# Mutating an antibody Fv against a Spirochaetota carrier domain-containing protein

The target is a carrier domain-containing protein from Spirochaetota: MNPSEKDIEQFIIIRDIISKVTKINKDEIMINSRLYEELKVDPFYSAEIKLLIEEAFHVAINDIEVMNVANIRDIIEIVNEYLQSPDSDFD

The starting Fv, with heavy (H:) and light (L:) chains each numbered sequentially: VH: QVQLVQSGAEVKKPGASVKVSCRASGYTVDDFFLSWVRQAPGQGLEWMGWILHEERIKDYSQKLQGRVTMTTDTSTNTVYMELRTLQSDDTAVYYCARDASDTVDDDDDDDEMVWGQGTTVTVSS VL: DVVMTQSPLSLPVTLGQPASISCRSSQSRRHANGQTDRNWFQQGPGQSPRRLIYKVSNRDSGVPDRFSGSGSGTDFTLKISRVEAEDVGVYYCMQILNFAITFGGGTKVEIK

Computed backbone of the complex, before any changes:
């Protein structure tokens, strides 16, 4: 009754990126934490966070998909979609 | 050998908070996932959240986000669940449960899952 | 949110006969990862729950071999090949998906 190691590793990478860019304490960043409403992440940082995530996972995430991201759970879902499919962004 | 012993029953008024303890013996709470699950009278099981202390990771159910806090005291080998702003529909038996896995690797062990005895929390106006 | 639907809600059985409980997850097929941990739990009256099956078909420690789990996609099943008196109680399916845990509504198994 526990998350997979792969899920945990992905969460840690994304959490640490957000913490590094925003200076929010990583212990305050949870999977369900609402990035803008609860953590008060400045949208100015969104482009840098996206680029670092793309670099860490070797994916290219289009800007339309990130418009509705609310929390890290949403980010993990998007990243896994790209990892399961060598999509047209790499063509 | 491995046991989870929970704190005693509590009666609370609406708007109060409750903090339930789950003391472990036979293993170290730092290294294992520990979940909280509740059950309202005559109802099914409802997952509240889990904590993995060593990795500094928690997840709470979306329904309870903002009202629940889970913490670990490694010096007493105890996990706590605090539920704030209690309502009458928070009346339930609250269980802690340890998963068999002692790491975050993707090898979920087939070891025995362990449950606490349950803590009855009654919220009455 | 994911909804787990169990069928039937009540299952009266005869001792020695087979029983089958179904569970369906509302999680969409578009979850490309595809990997969800499927579990079954049993709870006797006034007792803590007990895990029977994890990762779809693996029996937990000490669970008799008359219990078996199967399934794929959004549908999975618990079977009891020959019901015994100690098998009475409420059975719950459970899914782990993207960190979140969801239980089904329960199936009450009783001897008729």
């Amino acid at each position: 009754m526990n998350p997979s190691e792969k899920d945990i590793e992905q969460f840690i990478i994304i959490r640490d990126i957000i913490s590094k860019v925003t200076k929010i304490n990583k212990d305050e960043i949870m999977i369900n934490s609402r990035l803008y409403e609860e953590l008060k992440v400045d949208p100015f940082y969104s482009a840098e966070i996206k680029l670092l995530i793309e670099e860490a996972f070797h994916v290219a995430i289009n800007d339309i998909e990130v418009m509705n991201v609310a929390n890290i759970r949403d980010i993990i879902e998007i990243v896994n979609e790209y990892l399961q499919s060598p999509d047209s962004d790499f063509d | 050998q491995v046991q989870l012993v929970q704190s005693g029953a509590e009666v609370k008024k609406p708007g109060a908070s409750v903090k339930v303890s789950c003391r472990a013996s036979g293993y170290t709470v730092d290294d294992f996932f520990l979940s909280w699950v509740r059950q309202a009278p005559g109802q099914g099981l409802e997952w509240m959240g889990w904590i993995l202390h060593e990795e500094r990771i928690k997840d709470y159910s979306q329904k309870l986000q903002g009202r629940v806090t889970m913490t670990t005291d490694t010096s007493t080998n105890t996990v706590y669940m605090e539920l704030r702003t209690l309502q009458s529909d928070d009346t339930a038996v609250y269980y802690c449960a340890r998963d068999a896995s002692d790491t975050v690797d993707d090898d979920d062990d087939d070891d025995e899952m362990v449950w606490g005895q349950g803590t009855t929390v009654t919220v009455s106006s | 949110d994911v909804v787990m639907t169990q069928s039937p809600l009540s299952l009266p059985v005869t001792l020695g006969q087979p029983a089958s409980i179904s569970c369906r997850s509302s999680q969409s097929r578009r979850h490309a990862n595809g990997q969800t941990d499927r579990n079954w739990f049993q709870q006797g009256p006034g007792q803590s729950p007990r895990r029977l099956i994890y990762k779809v078909s693996n029996r937990d420690s000490g669970v008799p071999d008359r219990f078996s789990g199967s399934g794929s996609g959004t549908d999975f099943t618990l079977k009891i090949s020959r019901v015994e008196a100690e098998d009475v109680g409420v059975y719950y399916c459970m899914q782990i998906l993207n960190f979140a845990i969801t239980f089904g509504g329960g199936t009450k198994v009783e001897i008729k």

All structures and outcomes here come from computational prediction, and none from laboratory measurement.

## 1. H:Glu55→Trp and H:Asp105→Lys

For this pair, the model expects binding to hold. In CDR-H2, H:Glu55 only grazes target Ile12 and Arg15, while tryptophan rests against Ile12 and makes a backbone hydrogen bond to Arg15. In CDR-H3, H:Lys105 loses a faint contact with target Glu5. The starting Fv remains the working design.

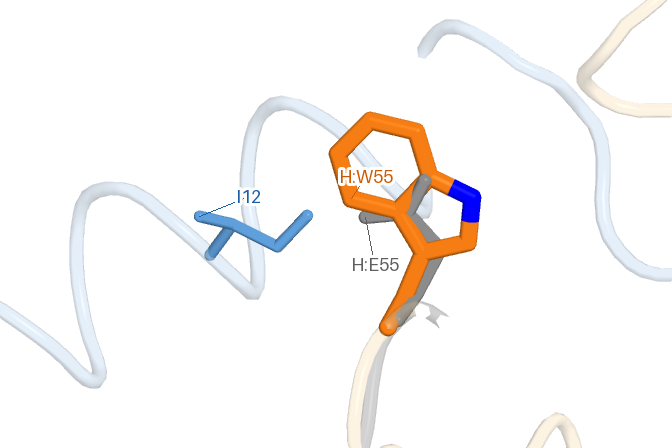
H:Glu55→Trp beside target Ile12, with the old side chain gray, the new one orange and the target blue. Here and below, any dashes link polar atoms that lie close in one sampled model; a bond that most other predictions lack is treated as absent in the text.

## 2. H:Asp30→Thr and H:Asp105→Pro

After these mutations, predicted affinity stays level with the working design. H:Asp30 in CDR-H1 has no steady target contact, H:Asp105 only brushes target Glu5, and neither replacement engages the target. Neither is kept.

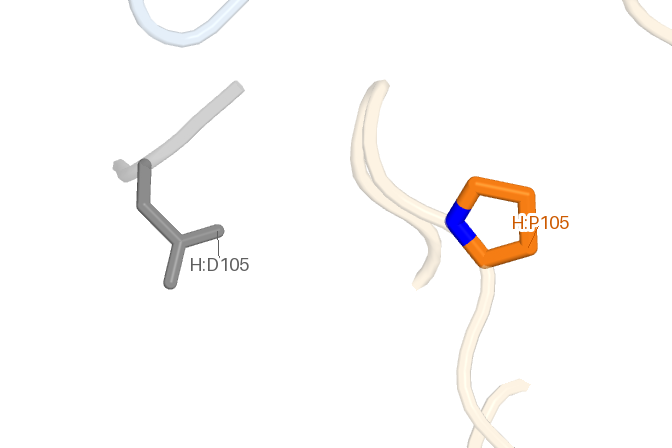
H:Asp105→Pro, with the old binder overlaid on the new pose and no target residue close enough to draw.

## 3. H:Ser35→Ala, H:Asp59→Ile and H:Asp108→Met

Given these mutations, the variant is expected to fall far short of the working design, and it is dropped. H:Asp59 in CDR-H2 touches target Ile31, hydrogen bonds to Asn32 and forms a salt bridge with Arg73. Isoleucine keeps only the Ile31 contact. The other two sites hardly meet the target, so the lost polar bonds are the likeliest cause.

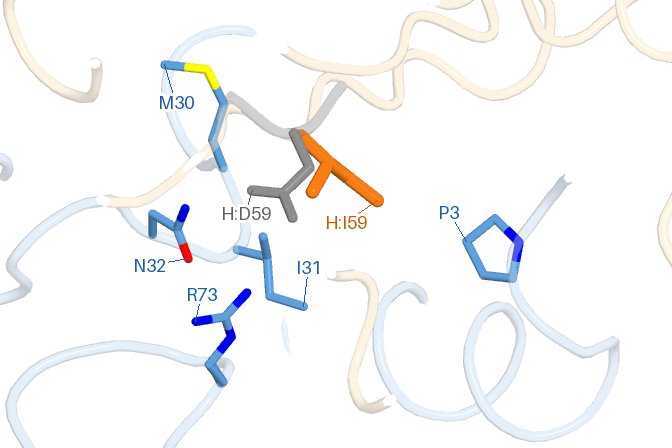
H:Asp59→Ile among target Pro3, Met30, Ile31, Asn32 and Arg73.

## 4. H:Asp105→His and L:Ala32→Ser

Consider these two together: they leave predicted binding unchanged. Serine's hydroxyl gives CDR-L1 a hydrogen bond to target Gln84, where alanine had no steady partner, while H:His105 loses touch with target Glu5. Neither is carried forward.

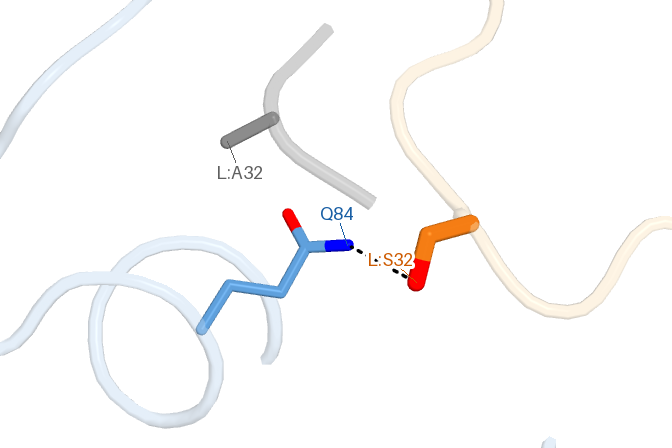
L:Ala32→Ser near target Gln84, with the old binder overlaid on the new pose.

## 5. H:Val104→Leu and L:Arg30→Glu

This variant is modelled to bind about as tightly as the working design, which stays. Leucine, like valine, just skims target Glu5 from CDR-H3. The charge reversal in CDR-L1 removes a salt bridge with target Glu81 and leaves a faint contact with Gln84, suggesting that the bridge is dispensable.

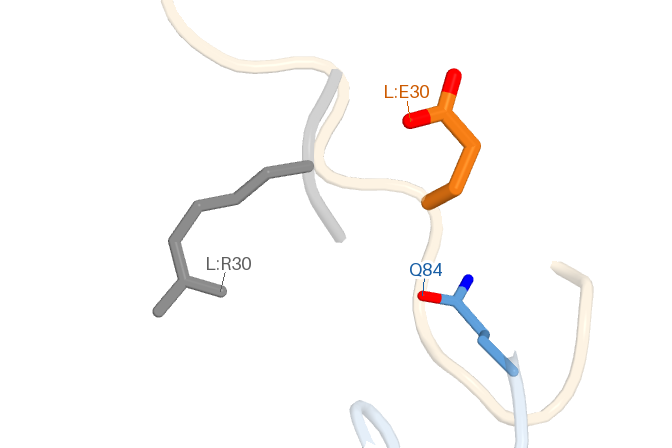
L:Arg30→Glu near target Gln84, with the old binder overlaid on the new pose.

## 6. H:Phe33→Leu, H:Lys58→Arg and L:Phe99→His

For this trio, the model expects binding to fall, so it is set aside. L:Phe99 in CDR-L3 nestles among target Pro3, Asp7, Ile8, Phe11, Ile31 and Ile76. Histidine keeps only Asp7 and Ile31 of these, though it adds backbone-mediated hydrogen bonds with Asp7 and Arg73. A polar ring plausibly suits this greasy patch less well.

The other mutations may contribute. H:Leu33 in CDR-H1 loses target Asn2 and Ile8, while H:Arg58 in CDR-H2 retains target Met30 and bonds to the Asp27 backbone.

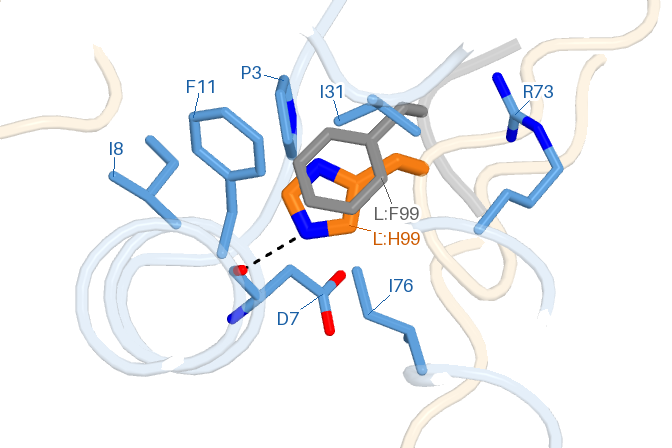
L:Phe99→His among target Pro3, Asp7, Ile8, Phe11, Ile31, Arg73 and Ile76.

## 7. H:Phe33→Tyr, H:Thr103→Ser and L:Ile101→Phe

After these mutations, computed affinity is on a par with the working design. The larger L:Phe101 in CDR-L3 reaches beyond target Met1 to Asn2 and Pro3, but L:Phe99 loses target Phe11. H:Tyr33 gives up target Ile8, which H:Trp50 picks up. H:Ser103 in CDR-H3, like threonine, has no steady contact. None is kept.

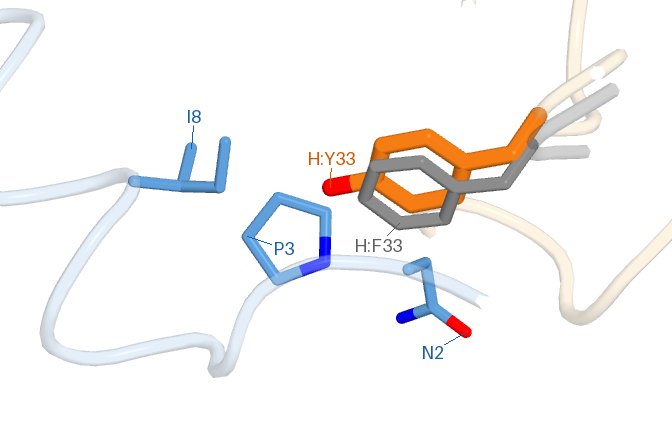
H:Phe33→Tyr beside target Asn2, Pro3 and Ile8.

## 8. H:Phe33→Leu and L:Arg30→Lys

Given this pair, the variant is expected to match the working design, and it is not adopted. Leucine again holds only target Pro3, and lysine trades the salt bridge with target Glu81 for a backbone hydrogen bond to Gln84. Tolerance of H:Leu33 here strengthens the suspicion against L:His99 in variant 6.

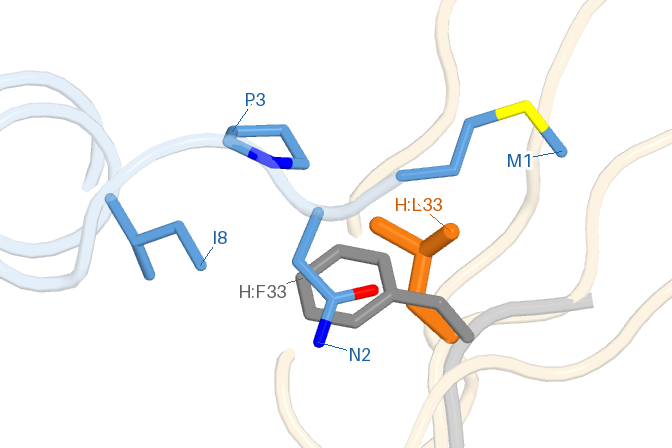
H:Phe33→Leu beside target Met1, Asn2, Pro3 and Ile8.

## 9. H:Ser35→Asp and H:Arg56→Gln

Take these two next: predicted binding is about the same, and neither is kept. H:Asp35 in CDR-H1 presses against target Met1, which serine only grazed. H:Gln56 in CDR-H2 preserves a backbone hydrogen bond to target Arg15 but loses the salt bridge with Asp27, apparently another optional one.

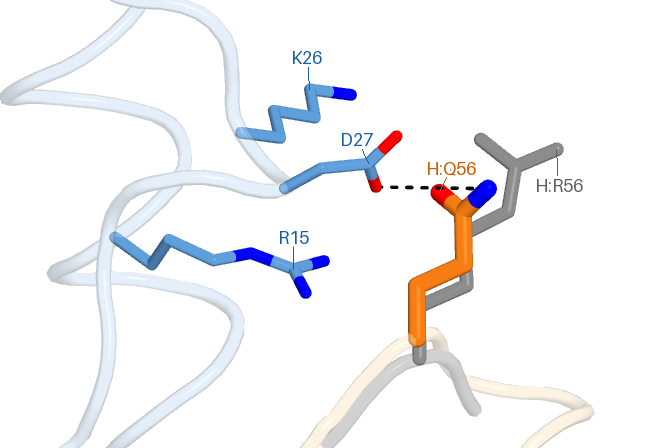
H:Arg56→Gln near target Arg15, Lys26 and Asp27.

## 10. H:Asp108→Asn, L:Ala100→Leu and L:Ile101→Phe

The modelled complex is about as tight as that of the working design, which stays. In CDR-L3, leucine leans on target Arg73, which alanine scarcely reached, and L:Phe101 again spans target Met1 to Pro3. H:Asn108 has no steady contact. Extra bulk here brings no evident benefit.

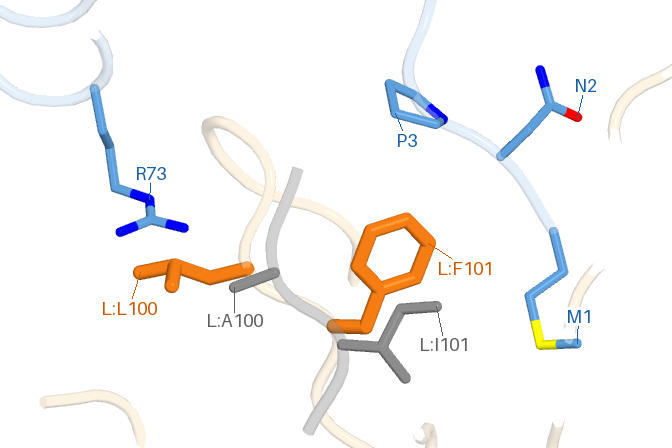
L:Ile101→Phe and L:Ala100→Leu with target Met1, Asn2, Pro3 and Arg73.

## 11. H:Ile57→Glu and H:Asp59→Phe

For these CDR-H2 mutations, the model expects binding to fall sharply, and both are discarded. The variant cannot be placed reliably, so only the old contacts offer clues. Glutamate puts a charge where isoleucine lay against target Ile8, Phe11 and Ile12, and phenylalanine cannot form the salt bridge with target Arg73. Either could be responsible.

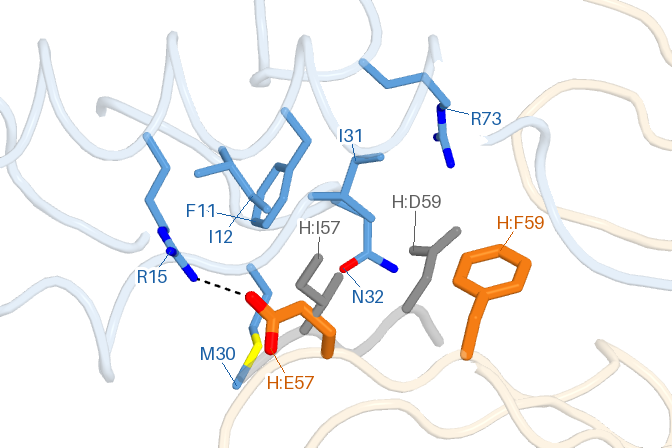
H:Ile57→Glu and H:Asp59→Phe with target Phe11, Ile12, Arg15, Met30, Ile31, Asn32 and Arg73.

## 12. H:Val29→Phe and L:Leu97→His

After this pair, the binder shows a predicted gain in affinity and becomes the working design. L:Leu97 in CDR-L3 had no steady contact, whereas histidine sits against target Glu77 and hydrogen bonds to it. Neighbouring L:Asn98 gains a bond to Glu77 too. Offering donors to this carboxylate probably explains the gain, although H:Phe29 in CDR-H1, which stays off the target, could act indirectly.

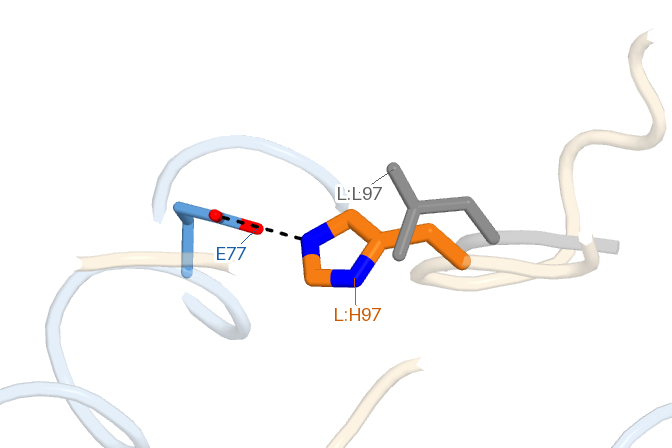
L:Leu97→His beside target Glu77.

## 13. H:Asp59→Arg and L:Ile101→Leu

Given these mutations, the variant is expected to bind far more weakly than the new working design, and it is dropped. Its placement is uncertain, but arginine would bring a positive charge toward target Arg73 in place of a salt bridge. That seems more disruptive than the conservative swap beside target Met1.

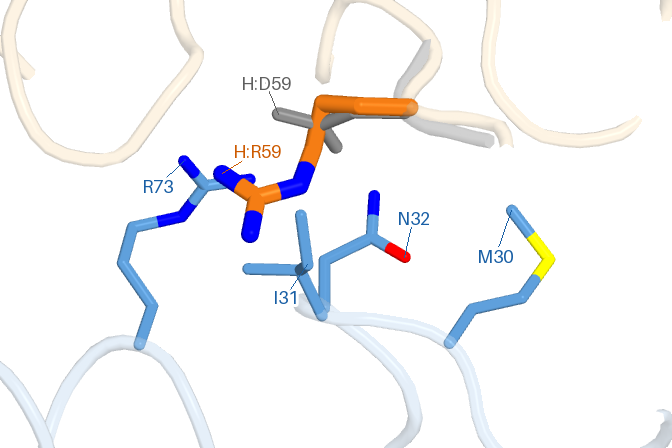
H:Asp59→Arg overlaid on the earlier design's pose, with target Met30, Ile31, Asn32 and Arg73.

## 14. H:Phe33→Tyr, H:Thr103→Ser and L:Ala100→Gln

Now consider this trio: it improves predicted binding, and all three join the working design. Glutamine lies against target Arg73, tyrosine keeps target Asn2 and Pro3, and serine loses a faint Asn2 contact. H:Trp50 and H:Ile57 also gain contact with target Ile8.

The heavy-chain pair brought no gain in variant 7, which points toward L:Gln100, but the backgrounds differ. Leucine also reached Arg73 in variant 10 without benefit, so that contact alone does not explain the result.

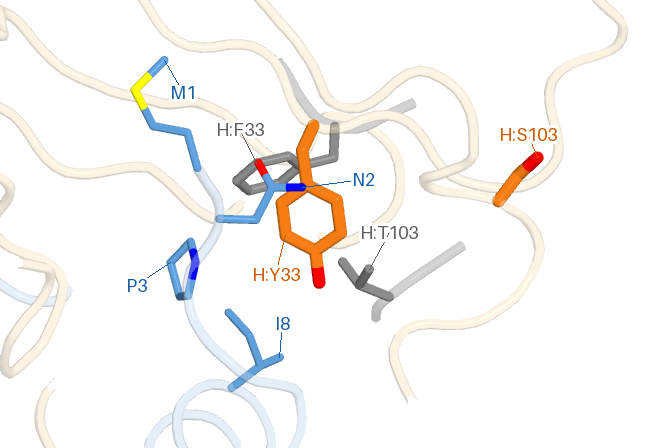
H:Phe33→Tyr and H:Thr103→Ser with target Met1, Asn2, Pro3 and Ile8.

## 15. H:Tyr33→Gln and H:Ser35→Ala

This variant is predicted to bind about as tightly as the working design and is not adopted. Glutamine loses target Pro3 but hydrogen bonds to Asn2, perhaps an even trade. Alanine, like serine, only brushes target Met1.

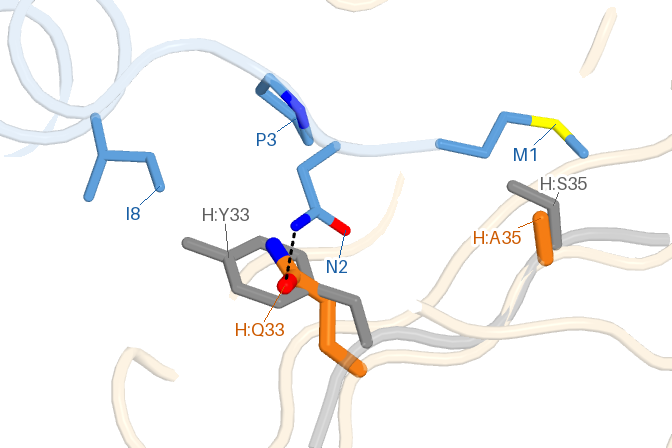
H:Tyr33→Gln and H:Ser35→Ala with target Met1, Asn2, Pro3 and Ile8.

## What this target wants from a binder

The best design is variant 14, predicted to bind far better than the start. It carries H:Val29→Phe, H:Phe33→Tyr, H:Thr103→Ser, L:Leu97→His and L:Ala100→Gln.

Its sequence: VH: QVQLVQSGAEVKKPGASVKVSCRASGYTFDDFYLSWVRQAPGQGLEWMGWILHEERIKDYSQKLQGRVTMTTDTSTNTVYMELRTLQSDDTAVYYCARDASDSVDDDDDDDEMVWGQGTTVTVSS VL: DVVMTQSPLSLPVTLGQPASISCRSSQSRRHANGQTDRNWFQQGPGQSPRRLIYKVSNRDSGVPDRFSGSGSGTDFTLKISRVEAEDVGVYYCMQIHNFQITFGGGTKVEIK

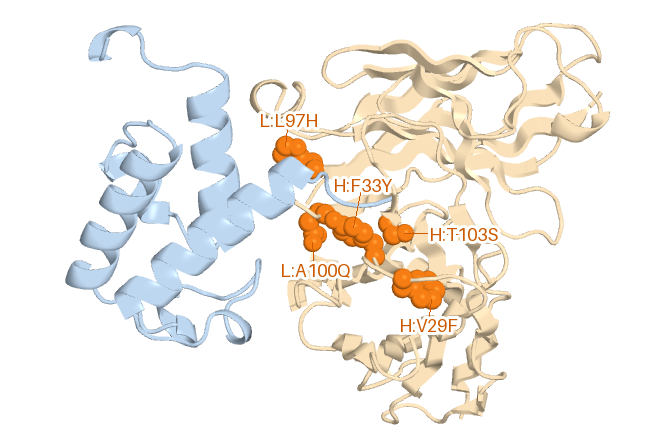
The final complex, with the target pale blue, the binder pale orange and the mutated side chains as orange spheres.

The predictions favor an interface carried by CDR-H2 and CDR-L3, though mutations always came in groups, so individual roles are inferred. The strongest case is for an acidic H:Asp59 facing target Arg73, since every variant replacing it fares far worse. Hydrophobic side chains appear to suit H:Ile57 and L:Phe99, against the patch around target Ile8 and Phe11. The gains come with a hydrogen-bonding L:His97 at target Glu77 and a long, polar L:Gln100 beside Arg73.

The model tolerates several side chains at H:33, H:105 and L:30, and extra bulk at L:101 brings no clear gain. The changes to avoid are hydrophobic or positive residues at H:59 and, more tentatively, charged or polar ones at H:57 and L:99.